# Substitutions in an antibody Fv against an acyl carrier protein

The starting design is an antibody Fv modelled against a largely helical face of an acyl carrier protein from Pseudonocardiaceae. All structures and binding outcomes here are computed predictions, and none comes from an assay.

Target: MGQGGTPGRDDIVAILAGLDGRSADDVPERIESMELAWLVHQVEQRYGVRVELDEDQYGRMTTVSGAADVLREAIGTT

Starting Fv: VH: QVQLVQSGAEVKKPGASVKVSCKASGYTFTLYPIHWVRQAPGQGLEWMGYILPMDGNAKYNEKFKGKATMTSDTSASTAYMELSSLRSDDTAVYYCARISPSSYALDYWGQGTTVTVSS VL: DIVMTQSPSTLSASVGDRVTITCKASQSIDNFLAWYQQKPGKAPKLLISDTDTLESGVPSRFSGSGSGTEFTLTISSLQPDDFATYFCQQLSFSLSTFGQGTKLEIK

In silico complex, binder last:
């Protein structure tokens, strides 16, 4: 569950906040395309996984909530 | 093999427009932002902006707003950049490049398209 | 806008030399910095991403380092193939800028 699992909503918000040094409270729900590239990059580095997504999955990742769901599904369990 | 192949050189008069193409192959075109970068003769690289082909959303360097228009055709795996109201100082090589999520950098570049604006 | 300033603008060196190219950002860019090599008439080639991550196929004599606003590219033992122009790039989700370039010439 911990570090070896999948990113939750709070982990995703923290990654996005780190991109430009803003506080987590200032991270909008909508994810821009370069933020999405950053998020995938950080997830691969921090979780030691390869994240390959199709168009439908990327389309769902335009929000923080959608990204949490897609990454959980794509990385799998435990 | 990831490849970005750009359209050929263009010679234009001041006031004309040009549309440069960037055809992608070897990867899923819609998933990776395409950046545009220009290089005037003897000068450095200048970032112009990017487009995400999946939704057609573009982000521009403020310097090029109103000058450049970035579009894509997902059925042709091709990104486009149109430059309007050309001036002699628009003479440059224009590159397309893709962003890589794995490296978060421009990992593959097109060969460049030379646009020459002269009277 | 974040200004990226490279130094030196031109660097003359010999094969076997250790060379260092510096890139300074006008404000902190975390580690969102890439280095590119460009040879005349060719597109740039990615060397280093994330400040210090060497791209696949790039010789290990290339290395990157930096913190905050100052970043370096180091070539530990210069080879004939390394004479080129080098650019740094900061890459944020809203804006990107390149340094003005450093031309590395044979002495």

H: and L: mark the antibody's heavy and light chains, and unprefixed residues belong to the target. Numbering is sequential along each chain, with no antibody numbering scheme.

Target Met34 sits among H:Pro33, H:His35, H:Tyr50, H:Ile99, H:Tyr104 and L:Phe93. Further along that helix, CDR-H3 reaches Ala37, Trp38, Val40, His41 and Glu44. CDR-H1 meets Glu55 and Tyr58 on one flank, while the light chain covers Leu19 and Asp20 on the other. This design is the current lead until a variant ranks above it.

## Step 1: H:Tyr104Val

H:Tyr104, in CDR-H3, lies against Met34, Ala37, Trp38 and His41. For H:Tyr104Val, predicted binding to the target is lower.

The variant has no reliable pose, so its contacts are unknown. A short, branched valine probably cannot span the helix surface that tyrosine covers. The tyrosine stays.

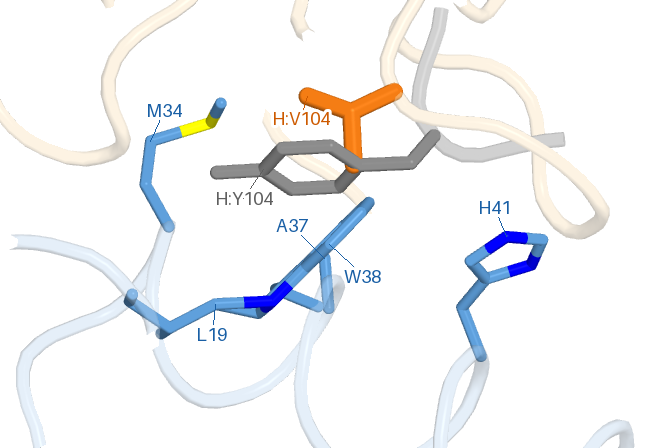
H:Tyr104Val near Met34, Ala37, Trp38 and His41, with the old side chain gray, the new one orange and target residues blue. The close-ups each come from a single predicted structure, whose polar contacts are dashed; a bond that most other predictions lack is treated as absent in the text.

## Step 2: H:Tyr104Met

The same tyrosine, spanning Met34 to His41, becomes a long, flexible methionine. With H:Tyr104Met in place, the binder is predicted to underperform the current lead.

The model cannot settle on a placement. Hydrophobic length alone seems insufficient in this setting, and the substitution is dropped.

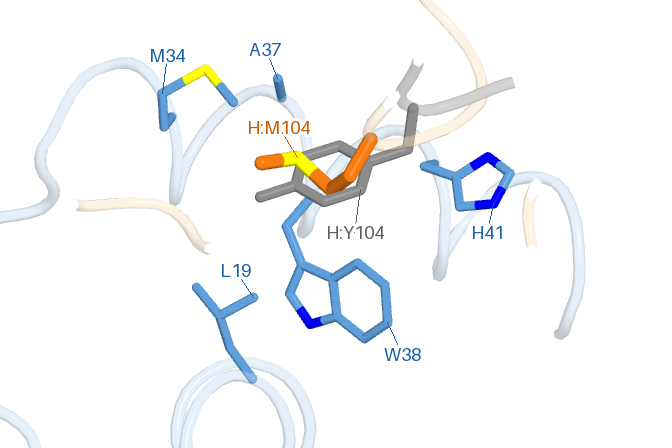
H:Tyr104Met laid onto the earlier design's pose, beside Met34, Ala37, Trp38 and His41.

## Step 3: L:Asp30Asn

L:Asp30, in CDR-L1, only grazes Gly18. With the current lead as the baseline, L:Asp30Asn lowers predicted affinity for the target.

No dependable pose emerges. Asparagine keeps the size and removes the charge, but such a marginal contact does not explain the loss. The aspartate stays.

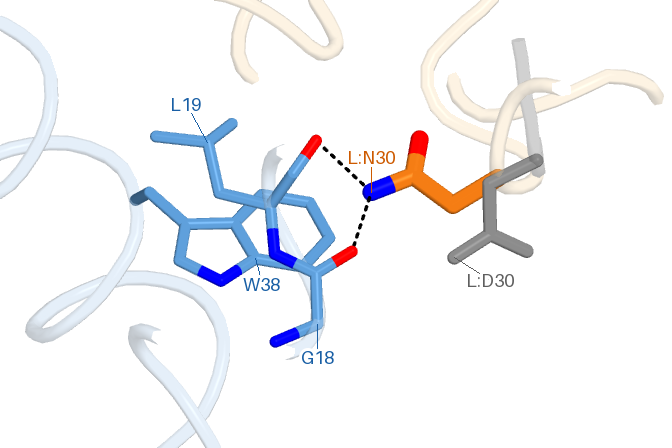
L:Asp30Asn with target Gly18, Leu19 and Trp38.

## Step 4: H:Thr30His + L:Asp30Tyr

H:Thr30, in CDR-H1, rests against Glu55 and hydrogen-bonds to it, while L:Asp30 brushes Gly18. Per the model, H:Thr30His + L:Asp30Tyr probably impairs recognition of the target.

The new geometry is uncertain. Two rings may fit poorly where small polar groups sat, or the Glu55 bond may be lost. Neither substitution can be blamed alone, and neither is kept.

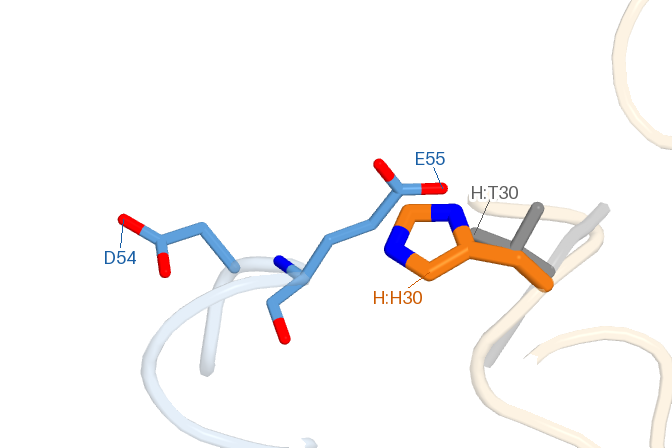
H:Thr30His laid onto the earlier design's pose, near target Asp54 and Glu55.

## Step 5: L:Asp30Ser + L:Asp50Pro

L:Asp30 sits by Gly18, and L:Asp50, in CDR-L2, touches and hydrogen-bonds to His41. Honestly, the L:Asp30Ser + L:Asp50Pro mutant looks like a step backward in the prediction.

There is no trustworthy pose to inspect. Proline cannot reproduce the carboxylate's hydrogen bond and may distort the loop, though the serine could also contribute. Both are dropped.

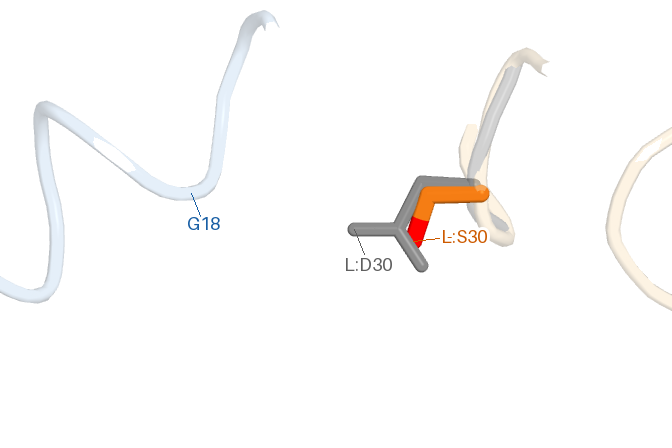
L:Asp30Ser laid onto the earlier design's pose, next to Gly18.

## Step 6: H:Tyr104Phe + L:Asp30Asn

This pair removes the hydroxyl from the ring covering Met34, Ala37, Trp38 and His41, along with the charge beside Gly18. For H:Tyr104Phe + L:Asp30Asn, computed binding is lower.

The complex cannot be placed with confidence. Since L:Asp30Asn is already unfavorable alone, this says little about the hydroxyl. The starting design remains the current lead.

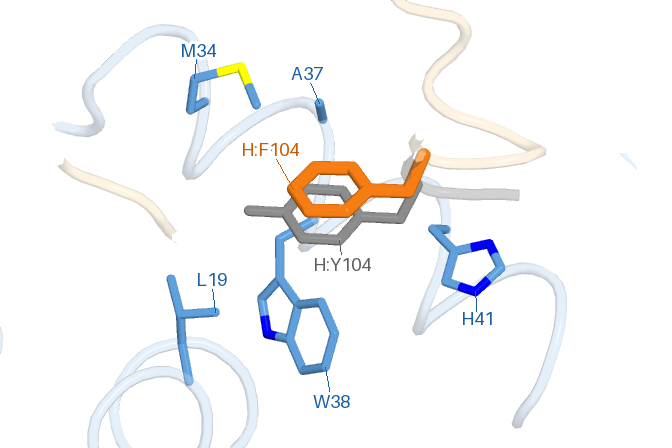
H:Tyr104Phe among Leu19, Met34, Ala37, Trp38 and His41.

## Step 7: L:Phe32Leu

L:Phe32, in CDR-L1, leans on Leu19 and Trp38. With L:Phe32Leu in place, the binder is predicted to outbind the current lead.

Leucine keeps Trp38 and gives up Leu19. Elsewhere, H:Pro101 gains contact with Ala37, and L:Ser94 forms a hydrogen bond to Asp20. A smaller hydrophobic side chain may let the neighboring loops settle closer around the bulky tryptophan. This variant becomes the current lead.

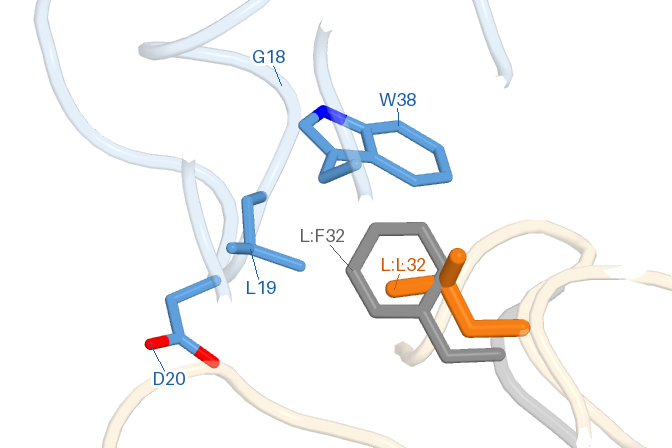
L:Phe32Leu with Gly18, Leu19, Asp20 and Trp38.

## Step 8: H:Tyr104Met

Methionine is now tested alongside L:Leu32, where H:Tyr104 still covers Met34, Ala37, Trp38 and His41. With the current lead as the baseline, H:Tyr104Met sharply lowers modelled affinity.

No convincing pose results. This arrangement may depend on a broad, rigid ring lying across Trp38 and His41. The tyrosine is retained.

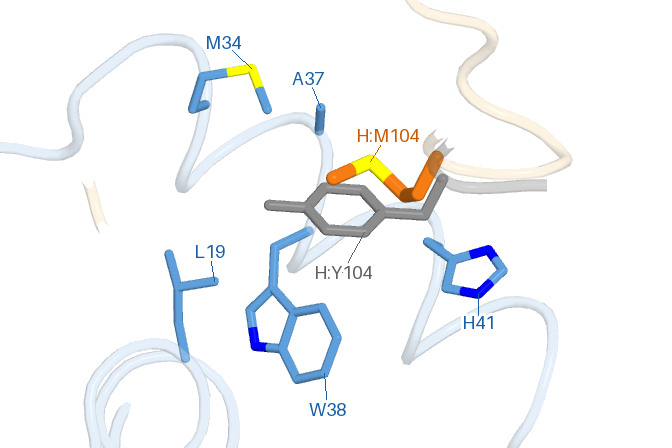
H:Tyr104Met near Leu19, Met34, Ala37, Trp38 and His41.

## Step 9: H:Pro101Leu + L:Thr53Arg

H:Pro101, in CDR-H3, touches Ala37 and Val40, and its backbone hydrogen-bonds to His41. L:Thr53, in CDR-L2, has no lasting target contact. Per the model, H:Pro101Leu + L:Thr53Arg probably enhances recognition of the target.

The pose shifts. H:Leu101 nestles against Ala37 and Tyr58, while L:Arg53 forms a salt bridge with Glu44 and lies against Arg50 despite their like charges. H:Thr28 takes over hydrogen bonding to Glu55 from H:Thr30, H:Leu52 trades Ser33 for Glu32, and H:His35 leaves Met34.

Hydrophobic packing and charge pairing could both help, and this step cannot separate them. Both substitutions carry forward.

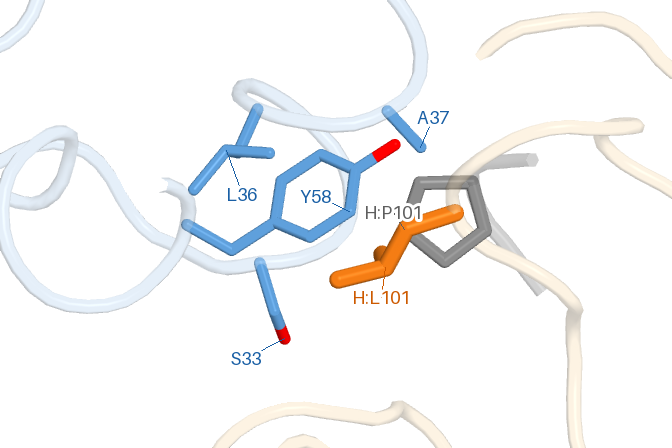
H:Pro101Leu with the old binder laid onto the new pose, near Ser33, Leu36, Ala37 and Tyr58.

## Step 10: H:Pro33Asn + H:Ser102Leu

H:Pro33, in CDR-H1, sits against Ser33 and Met34, while H:Ser102, in CDR-H3, now just skims Tyr58. Honestly, the H:Pro33Asn + H:Ser102Leu mutant looks like a large step backward in the model.

Its placement is unresolved. A polar amide may suit Met34 less than proline's nonpolar ring does, and leucine may crowd CDR-H3. The pair is dropped.

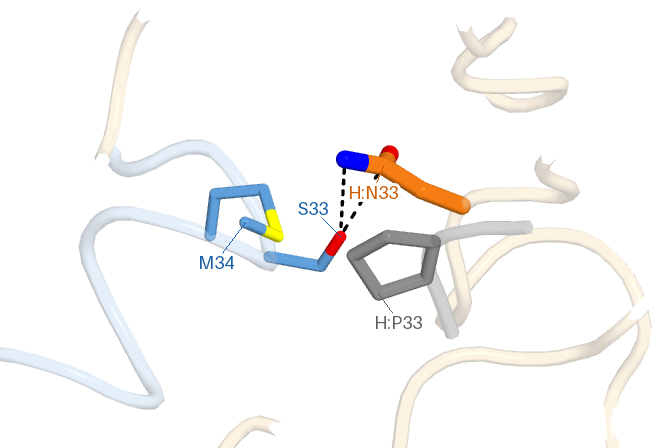
H:Pro33Asn beside target Ser33 and Met34.

## Step 11: H:Tyr50Phe + H:Tyr104Val

H:Tyr50, in CDR-H2, touches Met34, and H:Tyr104 now covers Met34, Ala37 and Trp38. For H:Tyr50Phe + H:Tyr104Val, expected binding is lower.

Phenylalanine preserves its Met34 contact, but valine reaches only Ala37. That smaller footprint is a plausible cause, consistent with step 1, although the lost H:Tyr50 hydroxyl may also matter. Both tyrosines stay.

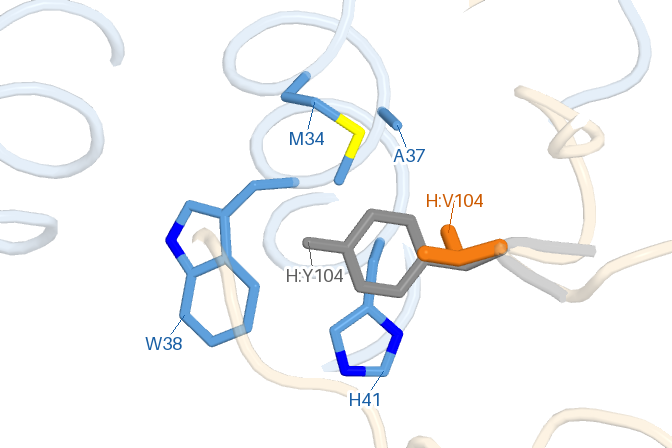
H:Tyr104Val with Met34, Ala37, Trp38 and His41.

## Step 12: L:Ser92Gln + L:Phe93Trp

In CDR-L3, L:Ser92 hardly reaches Trp38, while L:Phe93 rests on Leu19, Met34 and Glu35. With L:Ser92Gln + L:Phe93Trp in place, the modelled binder appears to underperform the current lead.

Glutamine finds no steady partner, and tryptophan contacts Leu19 and Asp20, leaving Met34 and Glu35. H:Leu52 also loses Met34. A new salt bridge from H:Asp55 to Arg30 and contact between L:Asp30 and Trp38 apparently fail to offset the thinner packing around Met34. Neither substitution is kept.

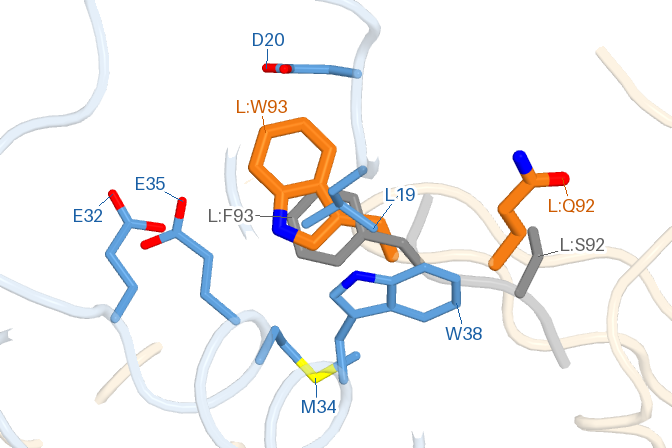
L:Ser92Gln + L:Phe93Trp near Leu19, Asp20, Met34, Glu35 and Trp38.

## Step 13: H:Leu101Ser

H:Leu101 contacts Ala37 and Tyr58. With the current lead as the baseline, H:Leu101Ser greatly lowers predicted affinity.

The model offers no firm pose. Small, polar serine presumably leaves this hydrophobic patch unfilled. As a single substitution, it supports a role for the leucine, which stays.

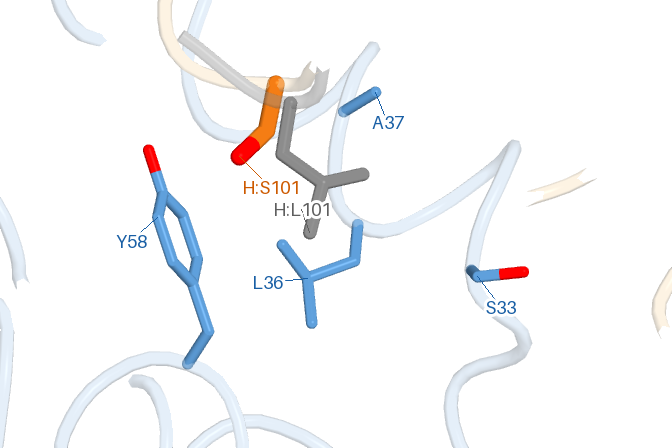
H:Leu101Ser laid onto the earlier design's pose, with Ser33, Leu36, Ala37 and Tyr58.

## Step 14: H:Met54Glu

H:Met54, in CDR-H2, touches Tyr58 in the starting design but has no consistent partner in the current lead. Per the model, H:Met54Glu probably enhances recognition of the target by a wide margin.

Glutamate lies against Ser33 and hydrogen-bonds to both its side chain and its backbone. Ser33 sits at the beginning of a helix, where exposed backbone NH groups often welcome a carboxylate. These bonds likely outweigh any repulsion from H:Asp55, now close to Glu32. The substitution carries forward.

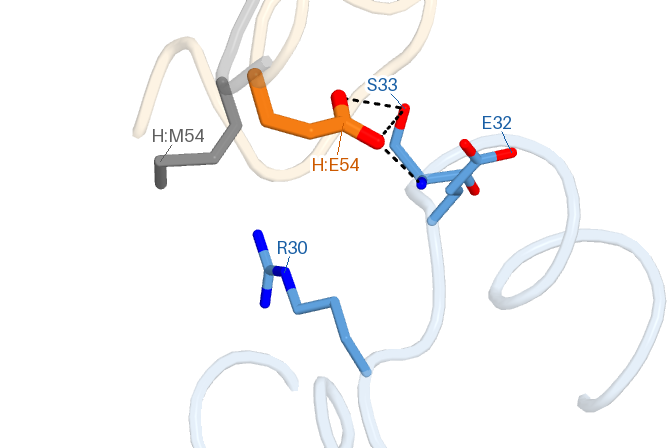
H:Met54Glu with target Arg30, Glu32 and Ser33.

## Step 15: H:Tyr104Glu

A carboxylate replaces the ring that covers Met34, Ala37 and Trp38. Honestly, the H:Tyr104Glu mutant looks like a major setback in predicted binding.

Glutamate touches Ala37 and His41 and hydrogen-bonds to the His41 backbone, but abandons Met34 and Trp38. H:Leu31 loses Tyr58, and L:Asp50 comes near the similarly charged Glu44. Burying a charge against this nonpolar surface probably costs more than the bond returns. The current lead is unchanged.

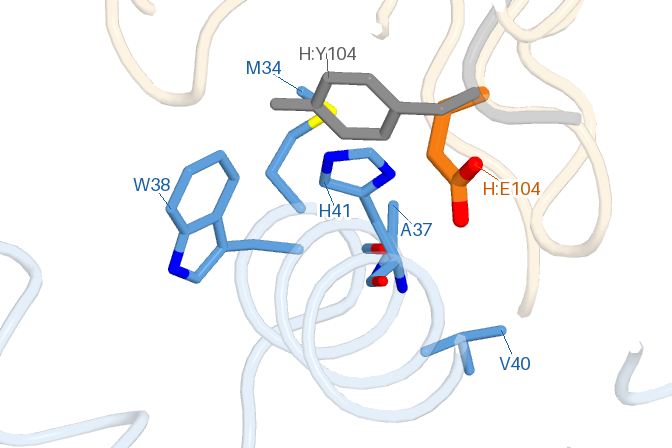
H:Tyr104Glu beside Met34, Ala37, Trp38 and His41.

## Step 16: H:Tyr50Val

H:Tyr50 forms part of the wall around Met34. For H:Tyr50Val, predicted binding to the target is lower.

Valine still touches Met34, but H:Tyr104 no longer does, and H:Tyr32 loses a hydrogen bond to Glu55. In exchange, H:Thr28 rests on Glu55, the H:Ser102 backbone bonds to Tyr58, and L:Arg53 forms a salt bridge with Glu52. Removing the ring may loosen the pocket, though these mixed changes give no clean explanation. The tyrosine stays.

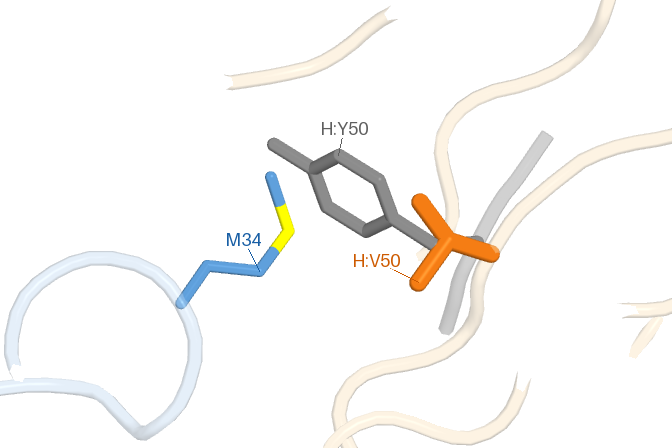
H:Tyr50Val next to Met34.

## Step 17: H:Tyr104Met

In the current lead, H:Tyr104 contacts Met34, Ala37 and Trp38. With H:Tyr104Met in place, the binder is predicted to roughly match the current lead.

Methionine keeps Ala37 and Trp38 but loses Met34. L:Asp50 again approaches Glu44, so that repulsion alone is unlikely to explain step 15. Unlike in steps 2 and 8, the tyrosine being replaced does not cover His41, which may make methionine an adequate stand-in. With no clear gain, it is not carried forward.

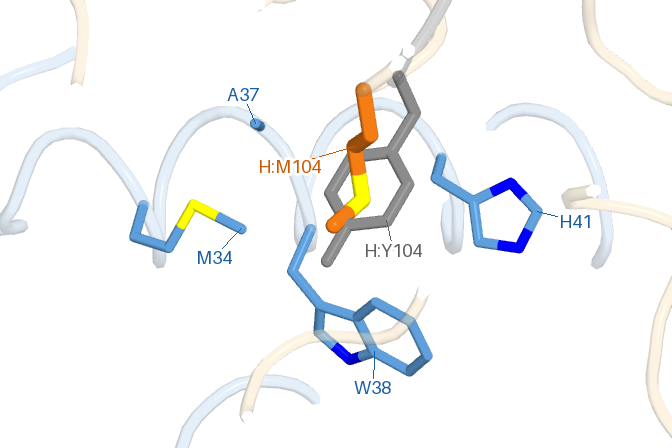
H:Tyr104Met with Met34, Ala37, Trp38 and His41.

## The best design and what the target favors

The best design of the series is the step 14 variant, carrying H:Met54Glu + H:Pro101Leu + L:Phe32Leu + L:Thr53Arg. Its predicted binding is far better than the start's, and its interface is modelled with confidence.

Final Fv: VH: QVQLVQSGAEVKKPGASVKVSCKASGYTFTLYPIHWVRQAPGQGLEWMGYILPEDGNAKYNEKFKGKATMTSDTSASTAYMELSSLRSDDTAVYYCARISLSSYALDYWGQGTTVTVSS VL: DIVMTQSPSTLSASVGDRVTITCKASQSIDNLLAWYQQKPGKAPKLLISDTDRLESGVPSRFSGSGSGTEFTLTISSLQPDDFATYFCQQLSFSLSTFGQGTKLEIK

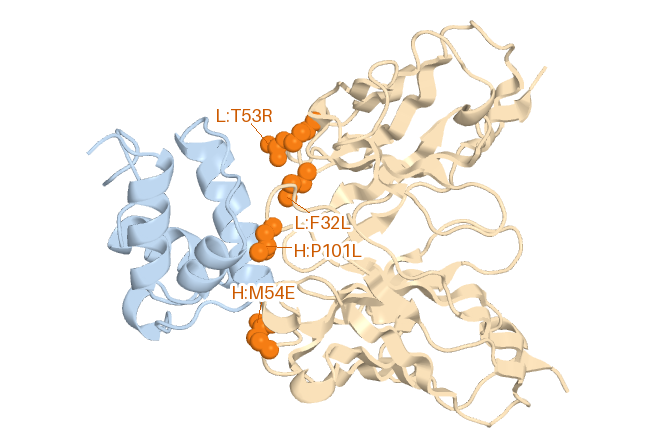
The final complex, with the target pale blue, the binder pale orange and side chains that differ from the start as orange spheres.

The predictions favor a hydrophobic center. Met34 is enclosed by H:Pro33, H:Tyr50, H:Leu52, H:Tyr104 and L:Phe93, with tyrosine preferred over valine at H:50. Leucine suits H:101, where it meets Leu36, Ala37 and Tyr58, and does better than phenylalanine at L:32, beside Trp38. H:104 calls for a large, uncharged side chain that reaches Trp38. Tyrosine is the dependable choice, with methionine matching it only in the final background.

Around that center, the predictions favor matched polar partners: a carboxylate at H:54 for Ser33, and hydrogen bonds from H:Thr28 and H:Tyr32 to Glu55. L:Arg53 pairs with Glu44, although its contribution is never isolated. L:Asp30, which ends up bonded to His41, is worth keeping, since every variant replacing it ranks lower.

They argue against small or charged side chains at H:104, a small polar one at H:101, and substitutions that open up the pocket around Met34.